# Shaping an antibody against alkaline shock protein 23

A methionine sits near the end of a helix in alkaline shock protein 23 from Bacillales, with nonpolar side chains close by and charged ones around them. This surface is the site addressed by the antibody Fv below. All structures and binding effects here are computational estimates that experiments would have to confirm.

Target sequence: MAEQIQQLEAGNIKISNDVVGKIAGMAALETPGIAAMSGGLSEGWAKRLSGKNVQKGVSVEVGQLEAAIDLRIIVLYETPIHEVSRILQQNVREAVESMTGLRVVEVNVKVEGVAFKDDAV

Starting antibody: VH: EVQLVQSGAEVKKPGSSVKVSCKASGGTFSDSNFSWVRQAPGQGLEWMGGINRIIEIINYAQKFQGRVTITADESTSTAYMELSSLRSEDTAVYYCARPGFPQGNMFESWGQGTLVTVSS VL: NFMLTQPHSVSESPGKTVTISCTRSSGDIGRSKVYWYQQRPGSAPTTVIYNNDKRPSGVPDRFSGSIDSSSNSASLTISGLKTEDEADYYCQSFDYDNRLTVFGGGTKLTVL

The two are predicted to dock like this:
Amino acid sequence: MAEQIQQLEAGNIKISNDVVGKIAGMAALETPGIAAMSGGLSEGWAKRLSGKNVQKGVSVEVGQLEAAIDLRIIVLYETPIHEVSRILQQNVREAVESMTGLRVVEVNVKVEGVAFKDDAV
Amino acid sequence: EVQLVQSGAEVKKPGSSVKVSCKASGGTFSDSNFSWVRQAPGQGLEWMGGINRIIEIINYAQKFQGRVTITADESTSTAYMELSSLRSEDTAVYYCARPGFPQGNMFESWGQGTLVTVSS
Amino acid sequence: NFMLTQPHSVSESPGKTVTISCTRSSGDIGRSKVYWYQQRPGSAPTTVIYNNDKRPSGVPDRFSGSIDSSSNSASLTISGLKTEDEADYYCQSFDYDNRLTVFGGGTKLTVL
Repeated sequence: MAEQIQQLEAGNIKISNDVVGKIAGMAALETPGIAAMSGGLSEGWAKRLSGKNVQKGVSVEVGQLEAAIDLRIIVLYETPIHEVSRILQQNVREAVESMTGLRVVEVNVKVEGVAFKDDAV
Repeated sequence: EVQLVQSGAEVKKPGSSVKVSCKASGGTFSDSNFSWVRQAPGQGLEWMGGINRIIEIINYAQKFQGRVTITADESTSTAYMELSSLRSEDTAVYYCARPGFPQGNMFESWGQGTLVTVSS
Repeated sequence: NFMLTQPHSVSESPGKTVTISCTRSSGDIGRSKVYWYQQRPGSAPTTVIYNNDKRPSGVPDRFSGSIDSSSNSASLTISGLKTEDEADYYCQSFDYDNRLTVFGGGTKLTVL
């Protein structure tokens, strides 16, 4: 019995800053307690518009095998900032590493504002 | 809360092809990844391949390279898997599965499965 | 490429504890996260453990996961066994070098 063995193609996949930024922004906005990325629309933000809005407040540096991510965020009023920031860092790291294969060496979080519930709807 | 609904069971002859569909509802399809996993009767789960729409790659398990084609149609929110040159050992339940977010390597949502029977 | 090896079957009495192993053939088990799925007959798999040791919402805390670097393995532990736990269990990990999903061979759990 002959079985054809196909060698997997070794490919060079270059991951752009924009792709990493989009993934990081999506993970950040899905984190409980995050109202918006800094520089996004505060009114009506519950509706996501485009990948560009998701990337506002996200700055990334992408190397060959690694990524560093800076997040500027708006939190909901009365949010326990230290706890939410830790969860945010975990979610962003998990999303970027699992979807791109890059090692995330740091996730920096800067809280730039607070939104009330009415502003977040 | 993405729901995955697959096409119905099929009976095929050896040497033919089968194309299984997987329609997603809920969430954004354009940024979705999908995998196809099969399970022969009484056997374990076998990953066939997957599409990562975020980094725009498709990977196939070596065993299926050259026989399997995975595609997606954004306008209908539907992923497809086509397996050609069918043999009796391809008789299996074929699942589509969608990874979670942020856990991109975990299969969070599974279709109901599609039985494909290959017999003469 | 690496393989994940599980025992073919395990059995234990209701109320007792069972551990299902998942041994990685090459490279460190800690290189990638390990996921565990439960599959009952005629149904699609469902996740019971993710990221080595985390439980999804709705999964009882009698399910737990662990990693053992010295044996290069992961384990699913089910305490206080119930008859409803009778199912097939699969471990899964990701091969980042080749971008491939790897499943273990599966373990049939019988609750006697």

H: and L: mark the antibody's heavy and light chains, each numbered sequentially, and residues without a prefix belong to the target. The methionine is Met99. In the starting model, H:Ile54 and H:Phe101 rest against it, while H:Asn52 hydrogen-bonds to its backbone. Each mutant is made from, and compared with, the template, meaning the best design so far.

## The light-chain rim

Q: What follows from L:Y35R, which puts arginine in CDR-L1?

A: Predicted affinity decreases, and the template stays. L:Tyr35 only grazes Glu94. A positive charge near that glutamate might look attractive, but the mutant cannot be placed reliably on the target. The aromatic ring may help support the antibody's own loops, although its faint target contact does not explain the loss.

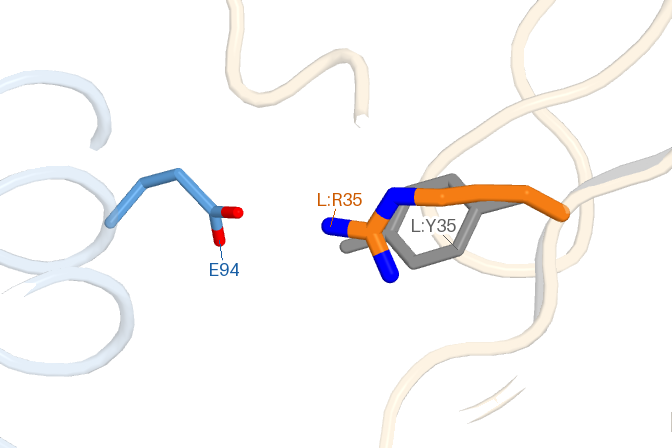
L:Y35R near Glu94, overlaid on the template's pose, with the old side chain in gray, the new one in orange and the target in blue. Here and below, any dashes link polar atoms that lie close in one sampled model; the text goes by what most predictions agree on, which may be fewer bonds.

## CDR-H2 and the nonpolar patch

Q: How does trimming a side chain with H:I54A affect binding?

A: The predicted effect is negative, so isoleucine stays. H:Ile54 lies against Ile23 and Met99, both in helices, whereas the alanine mutant has no dependable binding geometry. A methyl group is probably too short to cover this nonpolar surface.

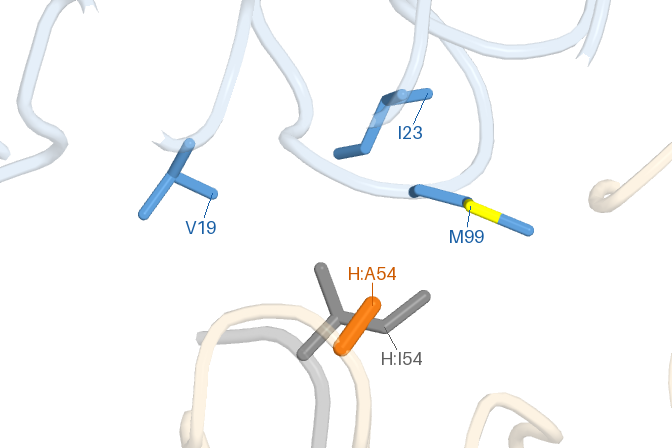
H:I54A with Val19, Ile23 and Met99.

Q: What about H:I55L, which exchanges the next residue for its isomer?

A: This change is expected to reduce affinity and is dropped. H:Ile55 contacts Ile15 in a target loop, and with leucine the antibody's placement becomes uncertain. Since size and hydrophobicity hardly differ, the position of the side-chain branch may be what matters.

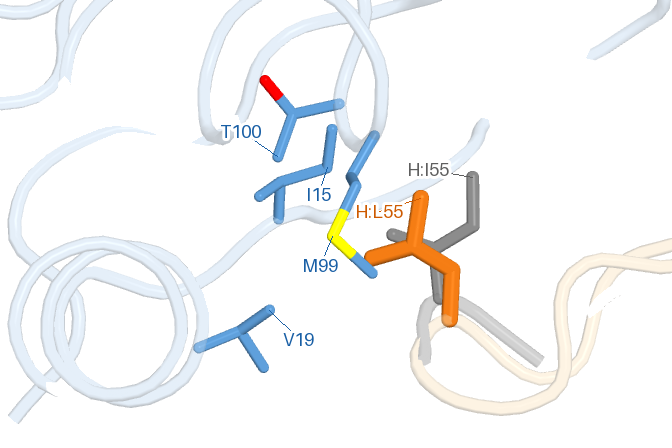
H:I55L among Ile15, Val19, Met99 and Thr100.

## The polar face of the helix

Q: What happens when H:N105Y/L:N51R replaces asparagines in CDR-H3 and CDR-L2?

A: Predicted affinity falls, and neither change is kept. H:Asn105 brushes Ser98 and L:Asn51 brushes Glu94, while the mutant yields no trustworthy complex. Larger side chains may crowd the helix, but the pair does not reveal which is responsible.

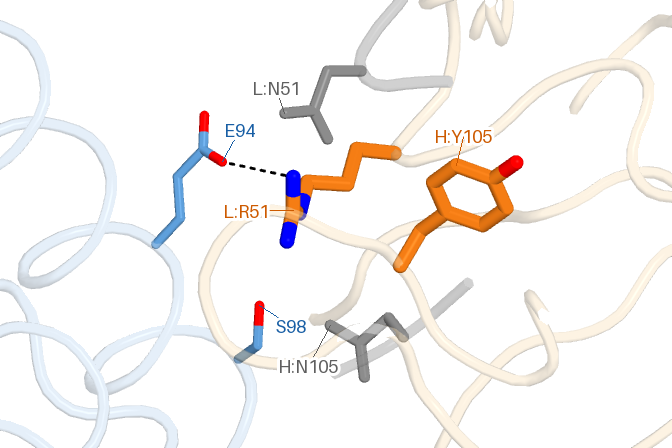
H:N105Y/L:N51R beside Glu94 and Ser98.

## CDR-H2 and the target's N-terminal segment

Q: How does isoleucine to leucine fare in H:I57L?

A: It is expected to enhance affinity, and this mutant becomes the template. H:Ile57 scarcely reaches Ile13, whereas leucine settles against Gln6 and Leu8 as the antibody shifts on the target. H:Ile51 and H:Ile58 now meet Ile5, and H:Glu56 forms a backbone-to-backbone hydrogen bond with Gln6. Leucine's shape appears to let CDR-H2 lie alongside the N-terminal segment, benefiting its neighbors too.

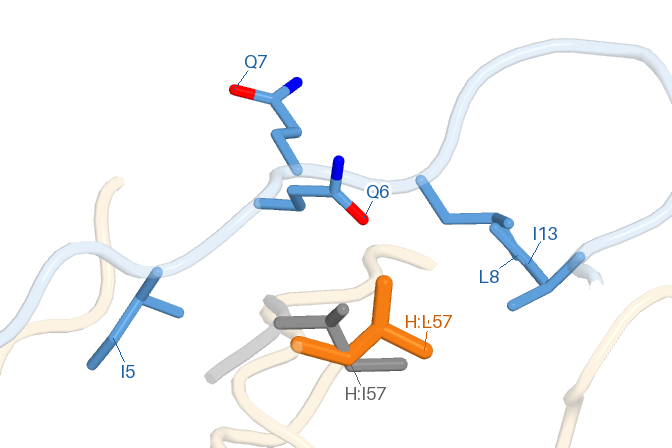
H:I57L with Gln6, Leu8 and Ile13, the earlier antibody superimposed on the new pose.

Q: What does methionine do at the same position, in H:L57M?

A: Predicted affinity decreases, so leucine remains. Methionine makes no lasting contact in place of those with Gln6 and Leu8. The backbone bonds from H:Glu56 and H:Ile58 to Gln6 also disappear, as does the contact between H:Asn59 and Leu8. A flexible, unbranched chain may hold the segment less well.

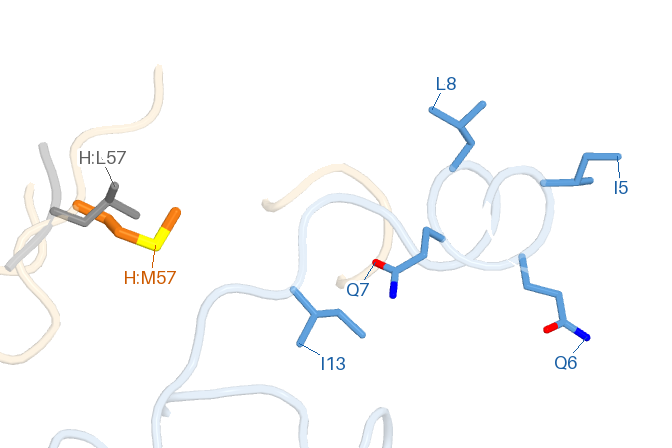
H:L57M beside Gln6, Leu8 and Ile13.

## CDR-H3 and the neighboring loops

Q: What is the effect of H:F101N in CDR-H3?

A: The predicted effect is strongly negative, and phenylalanine is retained. In the template, its ring lies on Ala27 and Glu30 along a helix. With asparagine, no convincing bound arrangement emerges. A small polar amide probably cannot replace the broad surface that the ring buries.

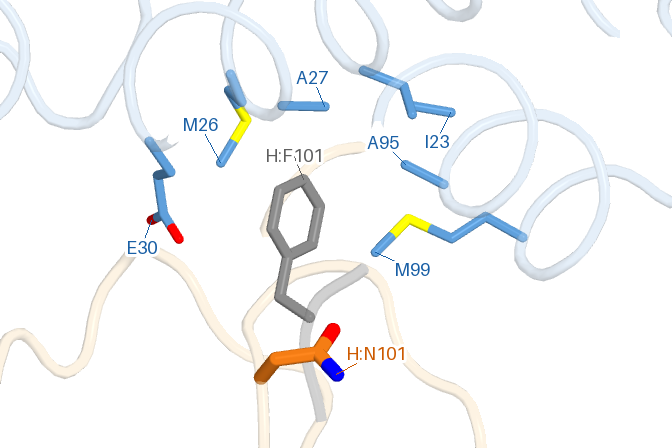
H:F101N overlaid on the template's pose, near Met26, Ala27, Glu30 and Met99.

Q: H:E56L/L:D97L replaces acidic residues in CDR-H2 and CDR-L3 with leucine. What results?

A: Predicted affinity drops sharply, leaving the template as it is. H:Glu56 bonds to Gln6 through its backbone, and L:Asp97 lightly touches Gly11. The mutant's position is too uncertain to assign new contacts. Leucine may be poorly suited to one or both loop sites, but their effects cannot be separated.

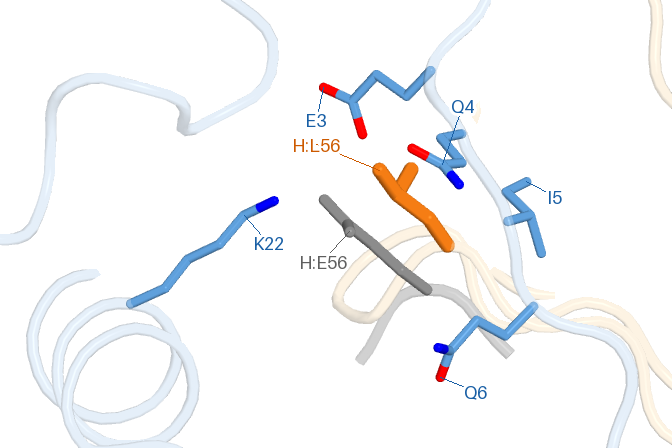
The H:E56L change overlaid on the template's pose, with Glu3, Gln6 and Lys22.

Q: How does shortening a CDR-H3 amide side chain with H:Q103N turn out?

A: Predicted affinity increases, and the change enters the template. Glutamine simply rests against Glu94, while asparagine keeps that contact and adds a hydrogen bond. The shorter chain seems to position its amide better for the glutamate. The gain comes even though H:Pro102 loses its contact with Ala95 and its backbone hydrogen bond to Ser98.

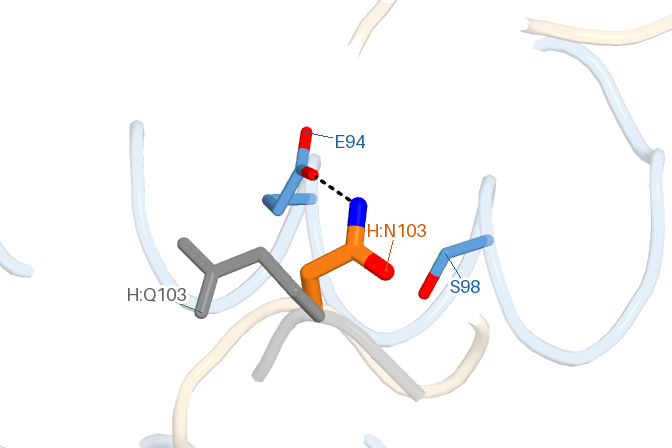
H:Q103N beside Glu94 and Ser98.

Q: What comes of the light-chain pair L:N51R/L:Y96F?

A: It is expected to reduce affinity greatly and is set aside. In this template, L:Asn51 hydrogen-bonds to Glu94. L:Tyr96 bonds to the backbone of Ser98 and lies against Ser98, Thr100 and Gly101. The mutant has no reliable fit. Phenylalanine lacks the hydroxyl for such a bond, and arginine may be too long for the asparagine's place, so either change could contribute.

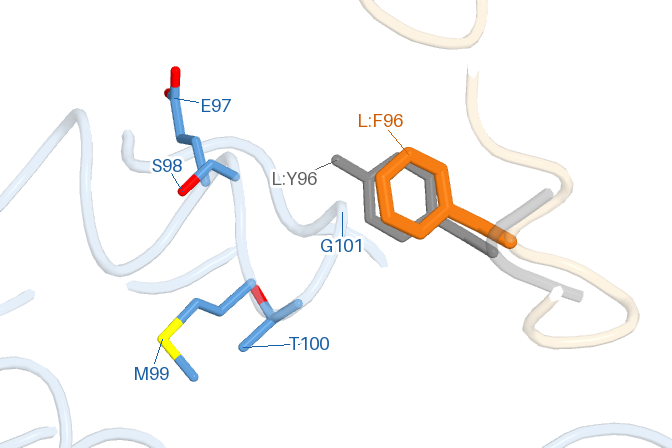
The L:Y96F change overlaid on the template's pose, with Glu97 through Gly101.

## Along CDR-H2 and around Met99

Q: Where does introducing methionines with H:I58M/H:G104M lead?

A: Predicted affinity is essentially unchanged, and the template is kept. H:Ile58 contacts Ile5 and pairs its backbone with Gln6 and Leu8, but methionine there has no persistent partner. H:Met104 preserves glycine's backbone bond to Ser98 and adds contact with Met99. Elsewhere, H:Ile54 loses Met26. A gain in CDR-H3 may be offsetting losses in CDR-H2.

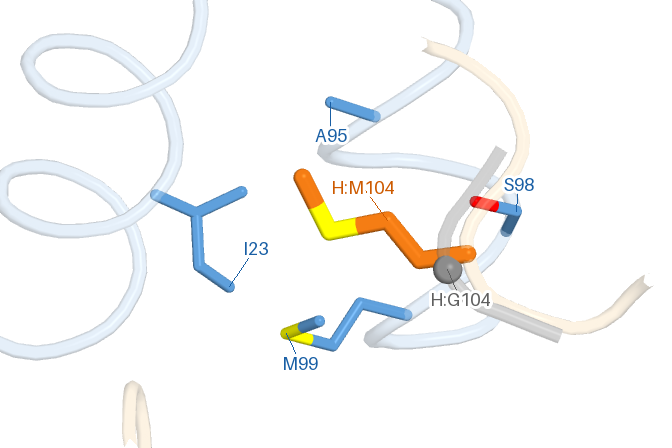
The H:G104M change with Ile23, Ala95, Ser98 and Met99.

Q: How does H:I51P/L:D97K compare with the template?

A: A large decrease in affinity is predicted, and both changes are discarded. H:Ile51 leans on Ile5, while L:Asp97 skims Gly11 and Asn12. No clear binding mode is found for the mutant. Proline restricts the backbone and removes its amide hydrogen, which could distort CDR-H2, but the charge reversal in CDR-L3 may also matter.

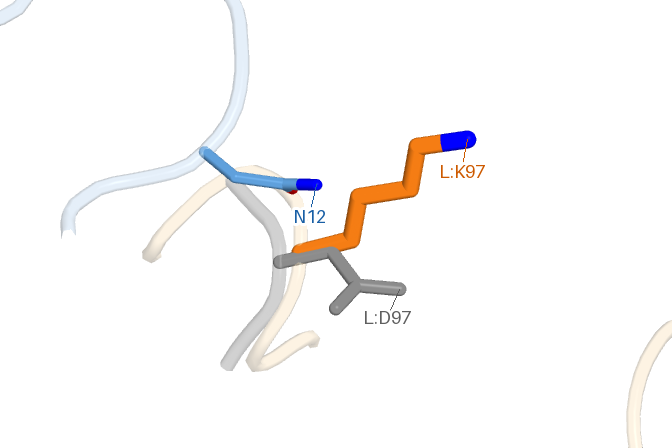
The L:D97K change near Asn12, overlaid on the template's pose.

Q: What does an aromatic ring do in H:I54F?

A: Its predicted effect is negative, so H:Ile54 stays. Phenylalanine reaches the same partners, Ile23, Met26 and Met99, but the surroundings rearrange. H:Asn52 gains a hydrogen bond to the Met99 backbone, and H:Ile55 meets Ile15 and Thr100. Meanwhile, H:Glu56 loses a salt bridge with Lys22, H:Phe101 leaves Asn91, and H:Asn103 loses its bond to Glu94. The ring's bulk apparently fits only at a cost elsewhere.

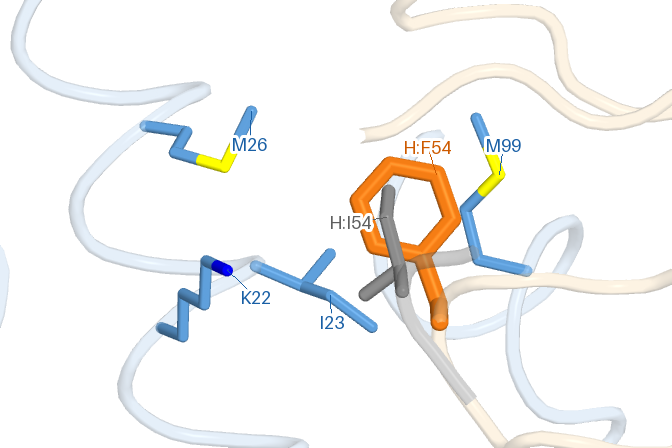
H:I54F among Lys22, Ile23, Met26 and Met99.

Q: H:E56G/H:G104A introduces one glycine and replaces another. What is the outcome?

A: The predicted effect is positive, and the template takes both changes. H:Gly56 gives up the salt bridge with Lys22 but keeps the backbone bond to Gln6, and H:Ile54 now contacts Lys22. H:Ala104 retains its backbone bond to Ser98 while nestling against Ser98 and Met99. The added methyl may fill a small gap, and glycine may ease the turn of CDR-H2, but neither change is tested alone.

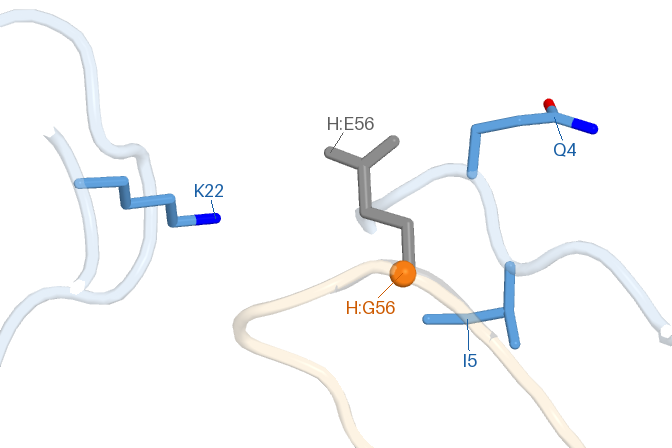
The H:E56G change with Gln4, Ile5 and Lys22.

Q: What happens with H:L57W/H:P102N?

A: Predicted affinity decreases steeply, and the template stands. H:Leu57 fits against Gln6 and Ile13, and H:Pro102 against Asn91 and Glu94, whereas the mutant cannot be positioned with confidence. Tryptophan may overcrowd the N-terminal segment, losing proline may loosen CDR-H3, or both may occur.

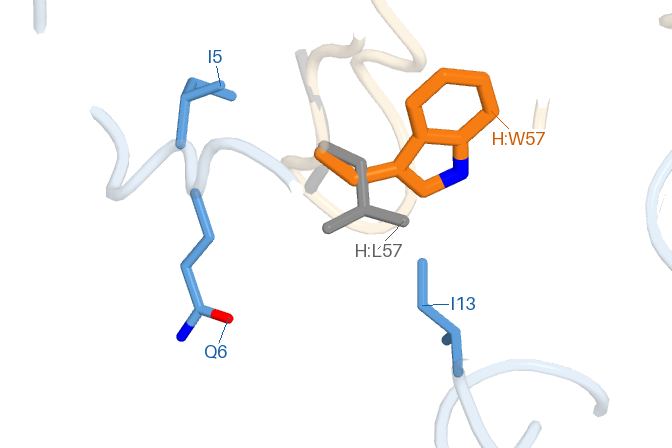
The H:L57W change overlaid on the template's pose, near Ile5, Gln6 and Ile13.

## The interface as a whole

The best design carries H:E56G/H:I57L/H:Q103N/H:G104A. Its predicted affinity is far higher than that of the starting antibody, and its interface is modelled with moderate confidence.

Final antibody: VH: EVQLVQSGAEVKKPGSSVKVSCKASGGTFSDSNFSWVRQAPGQGLEWMGGINRIIGLINYAQKFQGRVTITADESTSTAYMELSSLRSEDTAVYYCARPGFPNANMFESWGQGTLVTVSS VL: NFMLTQPHSVSESPGKTVTISCTRSSGDIGRSKVYWYQQRPGSAPTTVIYNNDKRPSGVPDRFSGSIDSSSNSASLTISGLKTEDEADYYCQSFDYDNRLTVFGGGTKLTVL

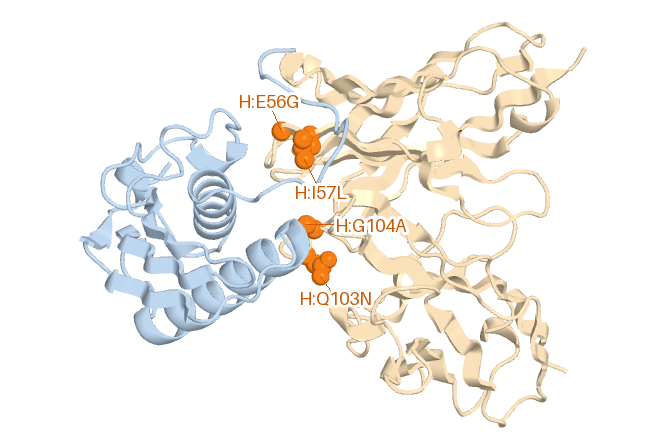
The final complex, with the target in pale blue, the antibody in pale orange and side chains that differ from the start as orange spheres.

On the target's helices, the predictions favor nonpolar side chains of well-matched size. H:Ile54 covers Lys22, Ile23, Met26 and Met99, and is preferred to both alanine and phenylalanine. H:Ile55 is preferred to leucine, and the ring of H:Phe101 over Ala27 and Glu30 is much preferred to a small amide.

Along the N-terminal segment, they favor leucine at H:57, flanked by backbone hydrogen bonds from H:Gly56 and H:Ile58, with H:Ile51 and H:Ile58 against Ile5. Around Glu94 and Ser98, the favored design uses short amides at H:103, H:105 and L:51, together with L:Tyr96, to make hydrogen bonds. H:Pro102 and H:Ala104 supply compact packing nearby.

The predictions argue against methionine at H:57 and arginine at L:35. With less certainty, because the changes come in pairs, they also discourage arginine at L:51, bulky rings at H:57 or H:105, proline at H:51, and replacing H:Pro102, L:Tyr96 or L:Asp97. Overall, they favor close fit and well-placed hydrogen bonds over added bulk or charge.